Engineer: The target is a DUF2188 domain-containing protein from Telmatospirillum, possibly just one domain of it, and the binder is an antibody Fv.
Target: MPASDWKTITTDDYAADGISTVERAEFGRSTVDIFPCPQNKGKWKYVIDGKVWGWSDDRESAMRDAEVNGWDSEANTLYGRHMRP
Starting design: VH: DVQLQESGPSLVKPSQTLSLTCSVTGDSIRRRGWSWIRKFPGNRLEYMGFVALSGNTQYNPSLKSRISITRDTSKNQYYLDLNSVTTEDTATYYCANRQLEYWGQGTLVTVSA VL: DIVLTQSPATLSVTPGNSVSLSCRASQSVSKSLHWYQQKSHESPRLLIKYATESVSGIPSRFSGSGSGTDFTLSINSVETEDFGMYFCQQNDAFPPTFGGGTKLEIK

Backbone model:
């Protein structure tokens, strides 16, 4: 599988957190957003399919962790299970 | 089904290191993140920290540099080390997955001279 | 840290009646609020995730509502096995934190 493309996205989905832009990628059926955590300076938050999933120490760690958890998401595992012979 | 089981000493002396093991069955610990949580007398729960599936850790700042969470994927186990314990560390300790969906049964650790 | 305040501390109910348990956050946690049950000598059991989402294997009489700072766990027609402690937990910000709990007991 080719590496996912991360794109900078303007969104109001996280306006309550004071976040107007995120980095977004898609992994199969899941959409993942990462952005600096507003409450923990230096940490990054990752959100999978609109749900906060976790935190990482930096941007690159968030991308790596979010990709693995994105592929292991409910959307991907339920679909993959259904499609298996 | 994923199952978790805590093990380790039930009594630890002040200033020593509390060391616990979580044994996981039903899944490989490499595929998930794993947490430690403790419950103090009086029903107060505290999230202690996790090890991510990447091996990276994050710890509750309340524990400062006293905490270490490590894993051994060949044994399908992960570990808690809590240094320099005091009687305030007396609690029931739980292991759980990162999303706190699967919990061990808990093990009471008493810190007493 | 985000403080979760649960009320009431204790709730007495006759089986068959319905109850609501409150959890309030010191700042918005959006929908990142989860509910647990813990009976004596047992580990916590996840009941509701992300404020409103059902969990496989949990009876449908359990439901959740709310967003932001005010959250409710509702139990329709309480059964005798429902008595015990109930905790809310947020994972919007690190560290995750728990409420102080509500004890559900037989009236």
């Amino acid at each position: 599988m080719p590496a996912s493309d991360w794109k900078t996205i303007t969104t109001d989905d996280y306006a309550a957190d004071g976040i107007s832009t995120v980095e977004r990628a898609e992994f199969g059926r899941s959409t993942v957003d990462i952005f600096p955590c507003p409450q923990n300076k230096g940490k990054w938050k990752y959100v999978i399919d609109g749900k906060v999933w976790g935190w990482s120490d930096d941007r690159e760690s968030a991308m790596r962790d979010a990709e693995v958890n994105g592929w292991d998401s409910e959307a991907n595992t339920l679909y993959g299970r259904h499609m298996r012979p | 089904d994923v199952q978790l089981q805590e093990s380790g000493p039930s009594l630890v002396k002040p200033s020593q290191t509390l060391s616990l093991t979580c044994s996981v069955t039903g899944d490989s610990i490499r595929r998930r993140g794993w947490s430690w949580i403790r419950k103090f007398p009086g029903n107060r729960l505290e999230y202690m920290g996790f090890v991510a599936l990447s091996g990276n850790t994050q710890y509750n700042p309340s524990l400062k540099s006293r905490i270490s969470i490590t894993r051994d994927t060949s044994k399908n186990q992960y570990y808690l080390d809590l240094n320099s314990v005091t009687t305030e560390d007396t609690a029931t300790y739980y292991c759980a997955n990162r999303q706190l969906e699967y919990w061990g049964q808990g093990t009471l650790v008493t810190v007493s001279a | 840290d985000i403080v979760l305040t649960q009320s009431p501390a204790t709730l007495s109910v006759t089986p068959g009646n319905s109850v609501s348990l409150s959890c309030r956050a010191s700042q918005s946690v959006s929908k990142s609020l989860h509910w647990y049950q813990q009976k004596s000598h047992e580990s916590p059991r996840l009941l509701i995730k992300y404020a409103t989402e059902s969990v496989s294997g949990i009876p449908s009489r359990f439901s959740g509502s709310g967003s932001g700072t005010d959250f409710t766990l509702s139990i329709n027609s309480v059964e005798t096995e429902d008595f015990g402690m109930y905790f809310c937990q947020q994972n919007d910000a690190f560290p995750p934190t728990f409420g102080g709990g509500t004890k559900l007991e037989i009236k």
What is the site like?

Analyst: It spans strands, loops and helices, with acidic side chains around an aromatic stretch holding Trp53 and Trp55. The heavy chain (HC) reaches target Asp65 and Asp72, and the light chain (LC) reaches Lys45 and Lys51. Numbering is sequential along each chain. All structures and binding effects here are model predictions, so experiments might disagree.

Engineer: In the first round, would HC L53W with LC A93G lose grip on the target?

Analyst: Yes, its predicted grip loosens. HC Leu53 rests against target Val68, and LC Ala93 against Gln39. Tryptophan adds bulk and glycine removes a methyl group, but the variant has no reliable pose to show which matters.

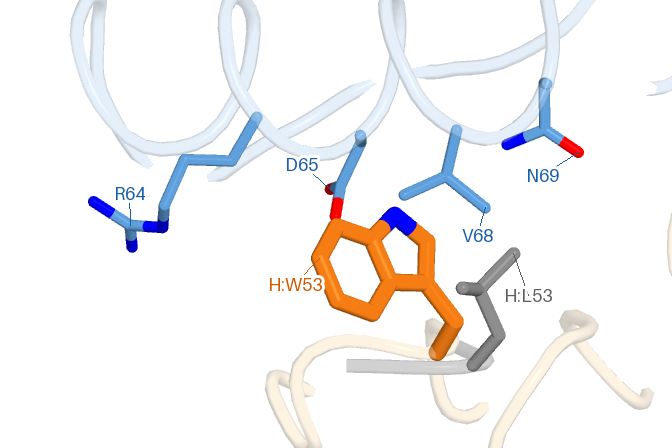
HC L53W near target Asp65 and Val68, with the old side chain gray, the new one orange and target residues blue. These views use one predicted model apiece and draw its polar contacts as dashes; only those that persist from model to model count as bonds in the text.

Engineer: I'm tempted to drop HC N56Y with LC Y50Q. Would I miss a better binder?

Analyst: No, predicted binding declines sharply. HC Asn56 only grazes the target, while LC Tyr50 lies against target Lys51 and hydrogen-bonds to Val52's backbone. Losing that ring may hurt, though the new placement is uncertain.

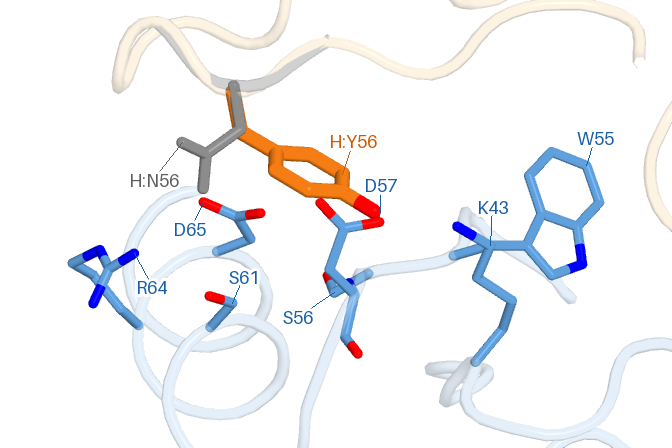
HC N56Y overlaid on the earlier pose, near target Ser61 and Arg64.

Engineer: Does HC R32N with HC A52S weaken binding?

Analyst: No, predicted binding is about the same. HC position 32 trades a faint contact with target Asp72 for one with Asn69, and 52 still just brushes Asp65. The starting design remains the best so far.

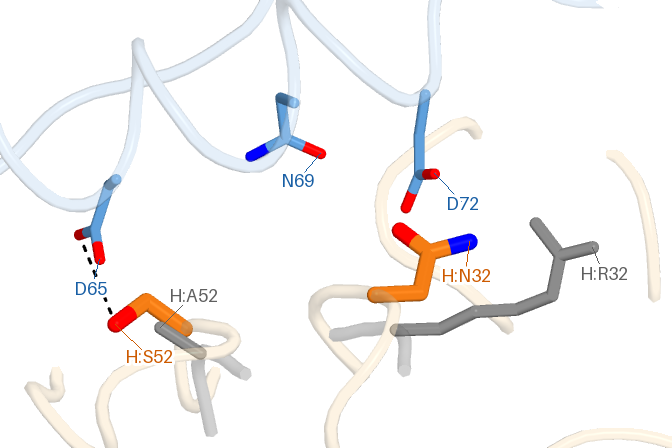
HC R32N and A52S near target Asp65, Asn69 and Asp72.

Engineer: Give a verdict on HC A52I with LC A93P: tighter, looser or the same?

Analyst: Much looser in the model, with no dependable pose. Isoleucine may crowd the spot beside target Asp65 that accepted serine, or proline may distort the LC loop at target Gln39.

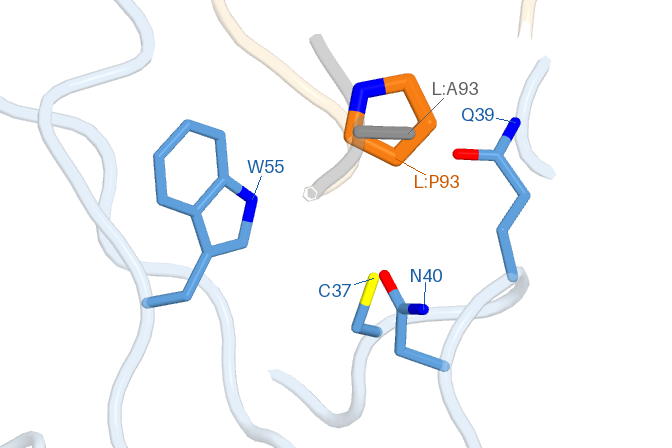
LC A93P overlaid on the earlier pose, near target Gln39 and Asn40.

Engineer: Can HC S54A with LC Y50F out-bind the best design so far?

Analyst: No, it is predicted to fall far short. Each swap deletes a hydroxyl, from HC Ser54, which hydrogen-bonds to target Asp65, and from LC Tyr50, which bonds to Val52's backbone. Either loss could matter, but the new contacts are unresolved.

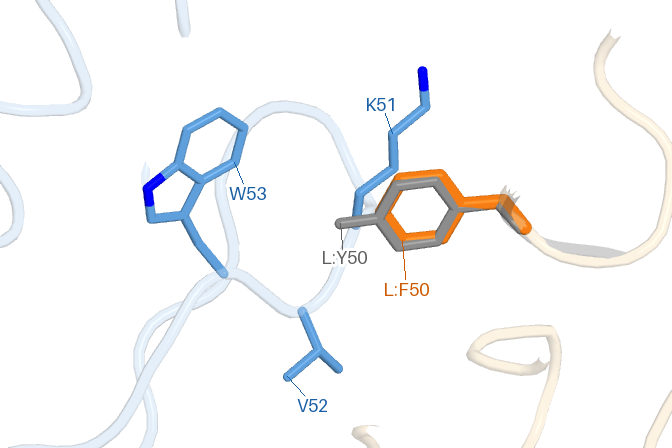
LC Y50F overlaid on the earlier pose, near target Lys51 and Val52.

Engineer: Would HC S54K with LC A93F lose grip?

Analyst: Yes, the modelled grip loosens greatly. Lysine could in principle pair with target Asp65, but both swaps put large side chains where small ones make contact. With no trustworthy pose, crowding is only a guess.

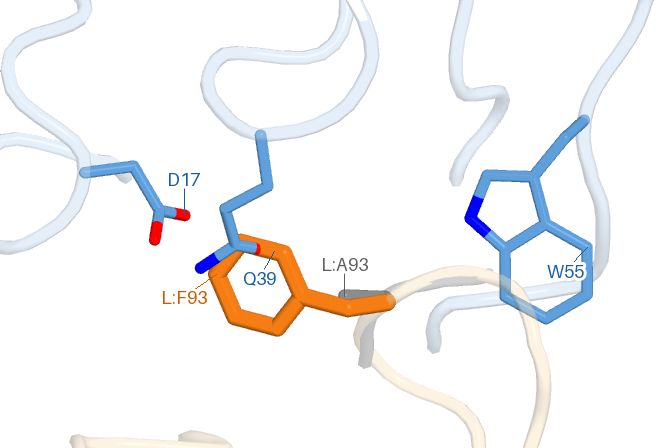
LC A93F overlaid on the earlier pose, near target Asp17 and Gln39.

Engineer: If I drop HC I29T with LC D92Y, do I miss a better binder?

Analyst: Yes, predicted binding is far better, and this becomes the best design so far. LC Asp92 forms a salt bridge with target Lys45 but sits near the like-charged Asp17. Tyrosine gives up the bridge, keeps the backbone bond to Lys45, hydrogen-bonds to Asp17 and nestles against Gln39 and Val52.

Elsewhere, HC Gln58 exchanges its bond to target Trp55's backbone for bonds to Lys43 and Asp57, HC Arg30 meets Asp72, and HC Leu53 leaves Val68. Replacing repulsion with bonding and packing plausibly explains the gain. HC position 29 has no steady contact before or after, though an indirect effect is possible.

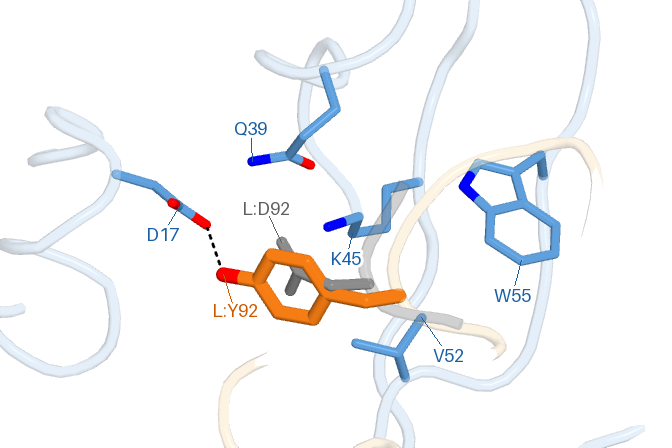
LC D92Y among target Asp17, Gln39, Lys45 and Val52.

Engineer: Does adding HC A52V with LC E53N weaken binding?

Analyst: Yes, severely in the prediction, and the pose becomes uncertain. Asparagine cannot keep LC Glu53's salt bridge to target Lys51. Valine, like isoleucine earlier, may also be too bulky beside target Asp65.

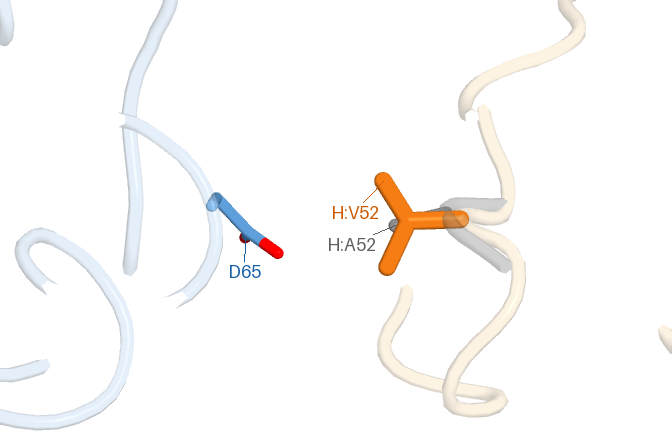
HC A52V overlaid on the earlier pose, beside target Asp65.

Engineer: What's the verdict on HC S54Q with HC N56E?

Analyst: Far looser, as computed, with no settled placement. Both original residues sit by target Asp65. Glutamine may be too long to reproduce serine's hydrogen bond, and glutamate could repel the aspartate.

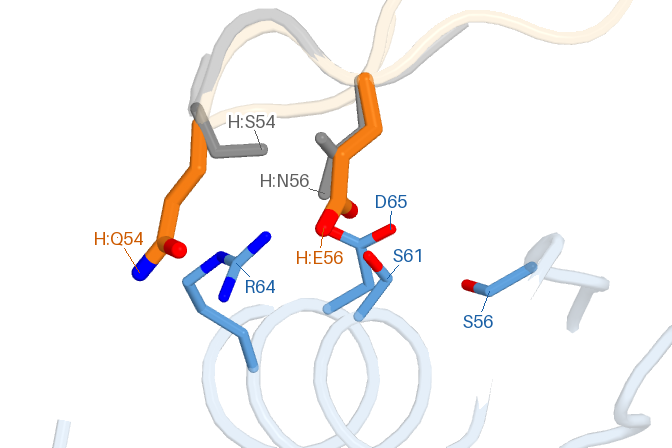
HC S54Q and N56E overlaid on the earlier pose, near target Arg64 and Asp65.

Engineer: Can LC Y50D with LC Y92I beat the best design so far?

Analyst: No, the prediction falls short. LC Asp50 gains a salt bridge to target Lys51 but loses the bond to Val52's backbone, as does LC Asn91. LC Ile92 keeps target Gln39 and the Lys45 backbone bond, but loses Asp17 and Val52. HC Arg30 also leaves Asp72. The new charge pair apparently cannot repay these losses.

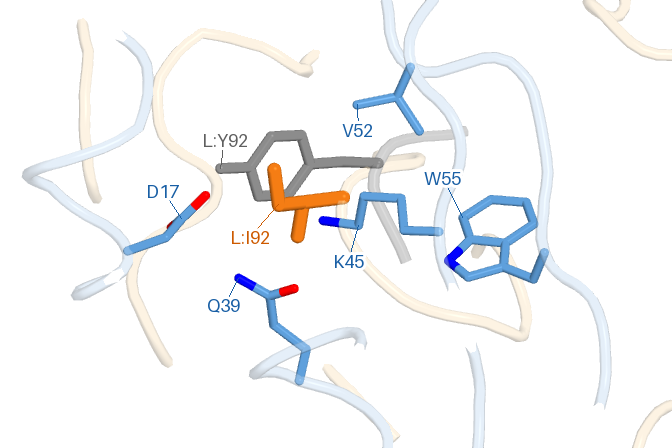
LC Y92I among target Asp17, Gln39 and Val52.

Engineer: Would LC A93Y with LC F94P lose grip?

Analyst: Yes, the expected loss is large, and the model cannot place it confidently. LC Phe94 lies against target Lys43 and Trp55, and its backbone bonds to Asn40. Proline has neither the aromatic ring nor a backbone NH, while tyrosine may crowd target Gln39.

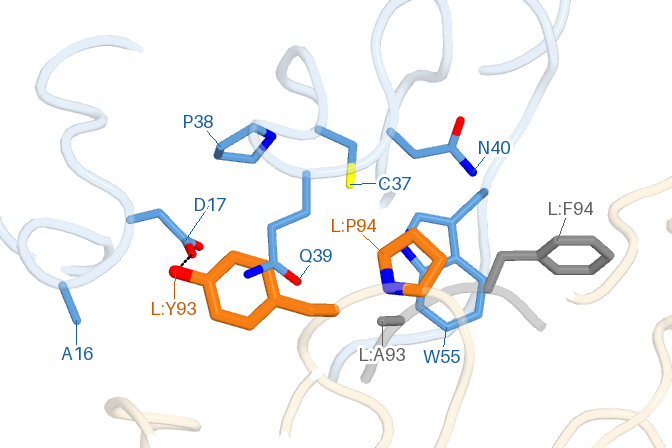
LC A93Y and F94P near target Gln39, Asn40 and Trp55.

Engineer: Would skipping HC Q99M with LC F94R cost me a better binder?

Analyst: No, computed binding drops steeply. HC Gln99 rests against target Trp53, and LC Arg94 would replace an aromatic ring with positive charge near target Lys43. That looks unfavorable, but no reliable pose confirms it.

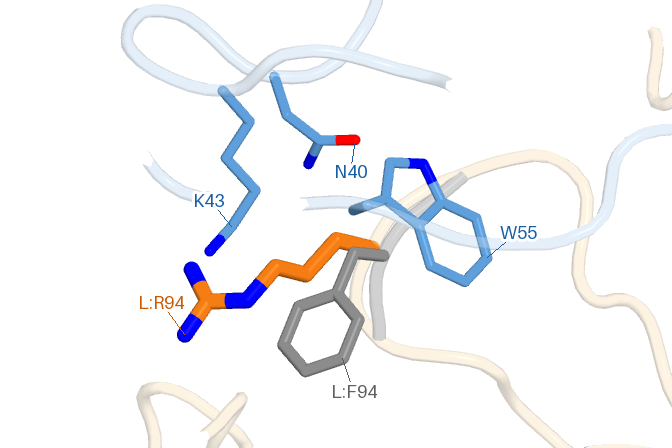
LC F94R overlaid on the earlier pose, near target Lys43 and Trp55.

Engineer: Does HC S54G with HC N56L weaken binding?

Analyst: Yes, greatly in the model, leaving the pose in doubt. Neither new residue offers target Asp65 a polar side chain, so lost hydrogen bonding is a plausible cause.

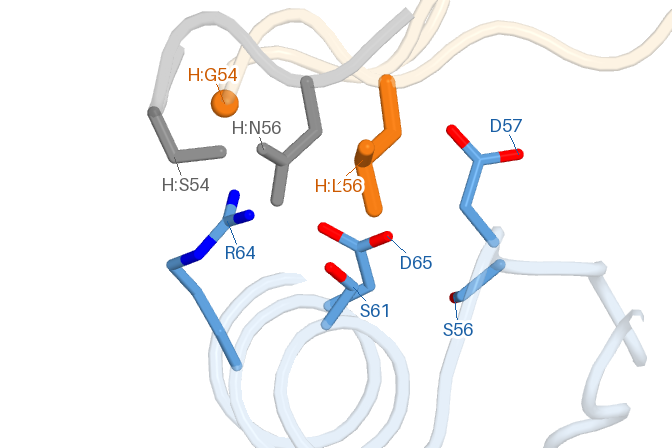
HC S54G and N56L near target Arg64 and Asp65.

Engineer: Tighter, looser or the same for HC R32A with HC R98Q?

Analyst: Tighter in the prediction, making it the best design so far. HC Arg32, by now salt-bridged to target Asp72, becomes an alanine touching Asn69. HC Gln98 keeps arginine's hydrogen bond to target Tyr46 and adds one to Asn69. HC Gln99 gains a bond to Trp53, while HC Arg30 loses its packing against Asp72. Shorter, neutral side chains may fit better around Asn69, though neither swap can be credited alone.

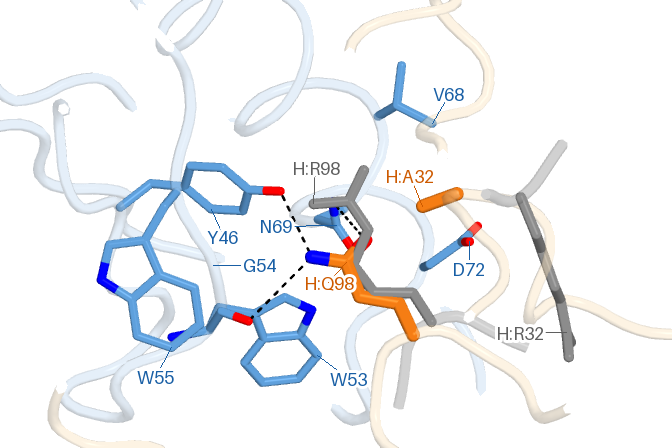
HC R32A and R98Q near target Tyr46, Asn69 and Asp72.

Engineer: Can HC S54K with LC S32L out-bind that design?

Analyst: No, it is predicted to fall far short, with no clear pose. HC Ser54 touches target Arg64 as well as bonding to Asp65, so lysine may meet repulsion. Leucine might also crowd target Val52, which LC Ser32 only skims.

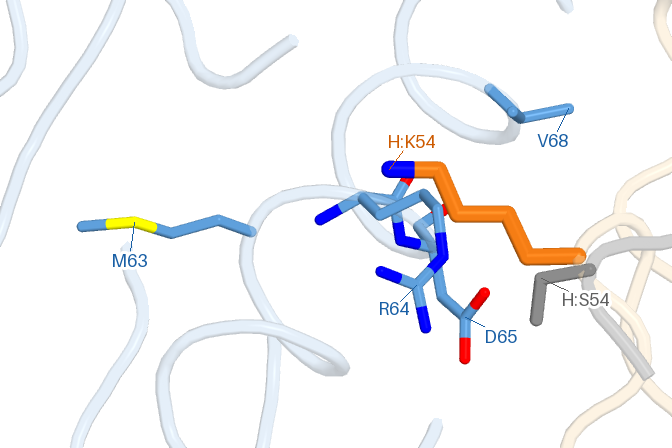
HC S54K overlaid on the earlier pose, near target Arg64 and Asp65.

Engineer: Which design is best overall?

Analyst: The one carrying HC I29T, R32A and R98Q with LC D92Y. Its predicted binding is far better than the starting design's, and its interface is modelled confidently.
Final design: VH: DVQLQESGPSLVKPSQTLSLTCSVTGDSTRRAGWSWIRKFPGNRLEYMGFVALSGNTQYNPSLKSRISITRDTSKNQYYLDLNSVTTEDTATYYCANQQLEYWGQGTLVTVSA VL: DIVLTQSPATLSVTPGNSVSLSCRASQSVSKSLHWYQQKSHESPRLLIKYATESVSGIPSRFSGSGSGTDFTLSINSVETEDFGMYFCQQNYAFPPTFGGGTKLEIK

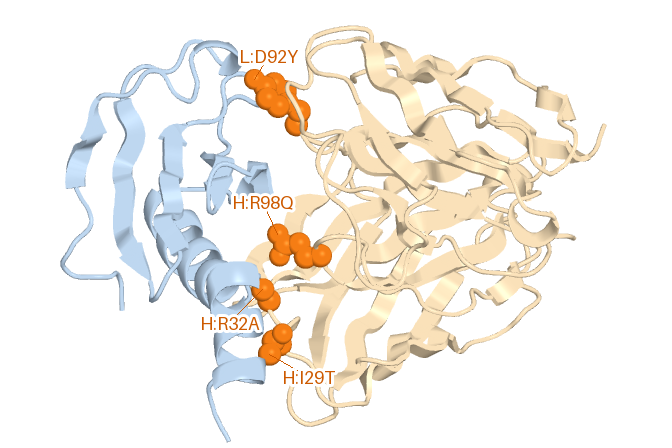
The whole final complex, with the target pale blue, the binder pale orange and side chains that differ from the start as orange spheres.

Engineer: What does this target want from a binder?

Analyst: The predictions favor aromatics on the LC: Tyr92 bonding to target Asp17, Tyr50 along Lys51 and Val52, and Phe94 against Lys43 and Trp55. LC Glu53 supplies a charge partner for Lys51. On the HC, they favor neutral polar side chains: Ser54 and Asn56 for target Asp65, Gln58 for Lys43 and Asp57, Gln98 for Tyr46 and Asn69, and Gln99 for Trp53.

They also favor alanine at HC 32 and LC 93, and a small residue at HC 52. They argue against negative charge beside target Asp17, replacing HC Ser54, and giving up those aromatic rings for charge. Because swaps come in pairs, each single-position preference remains an inference.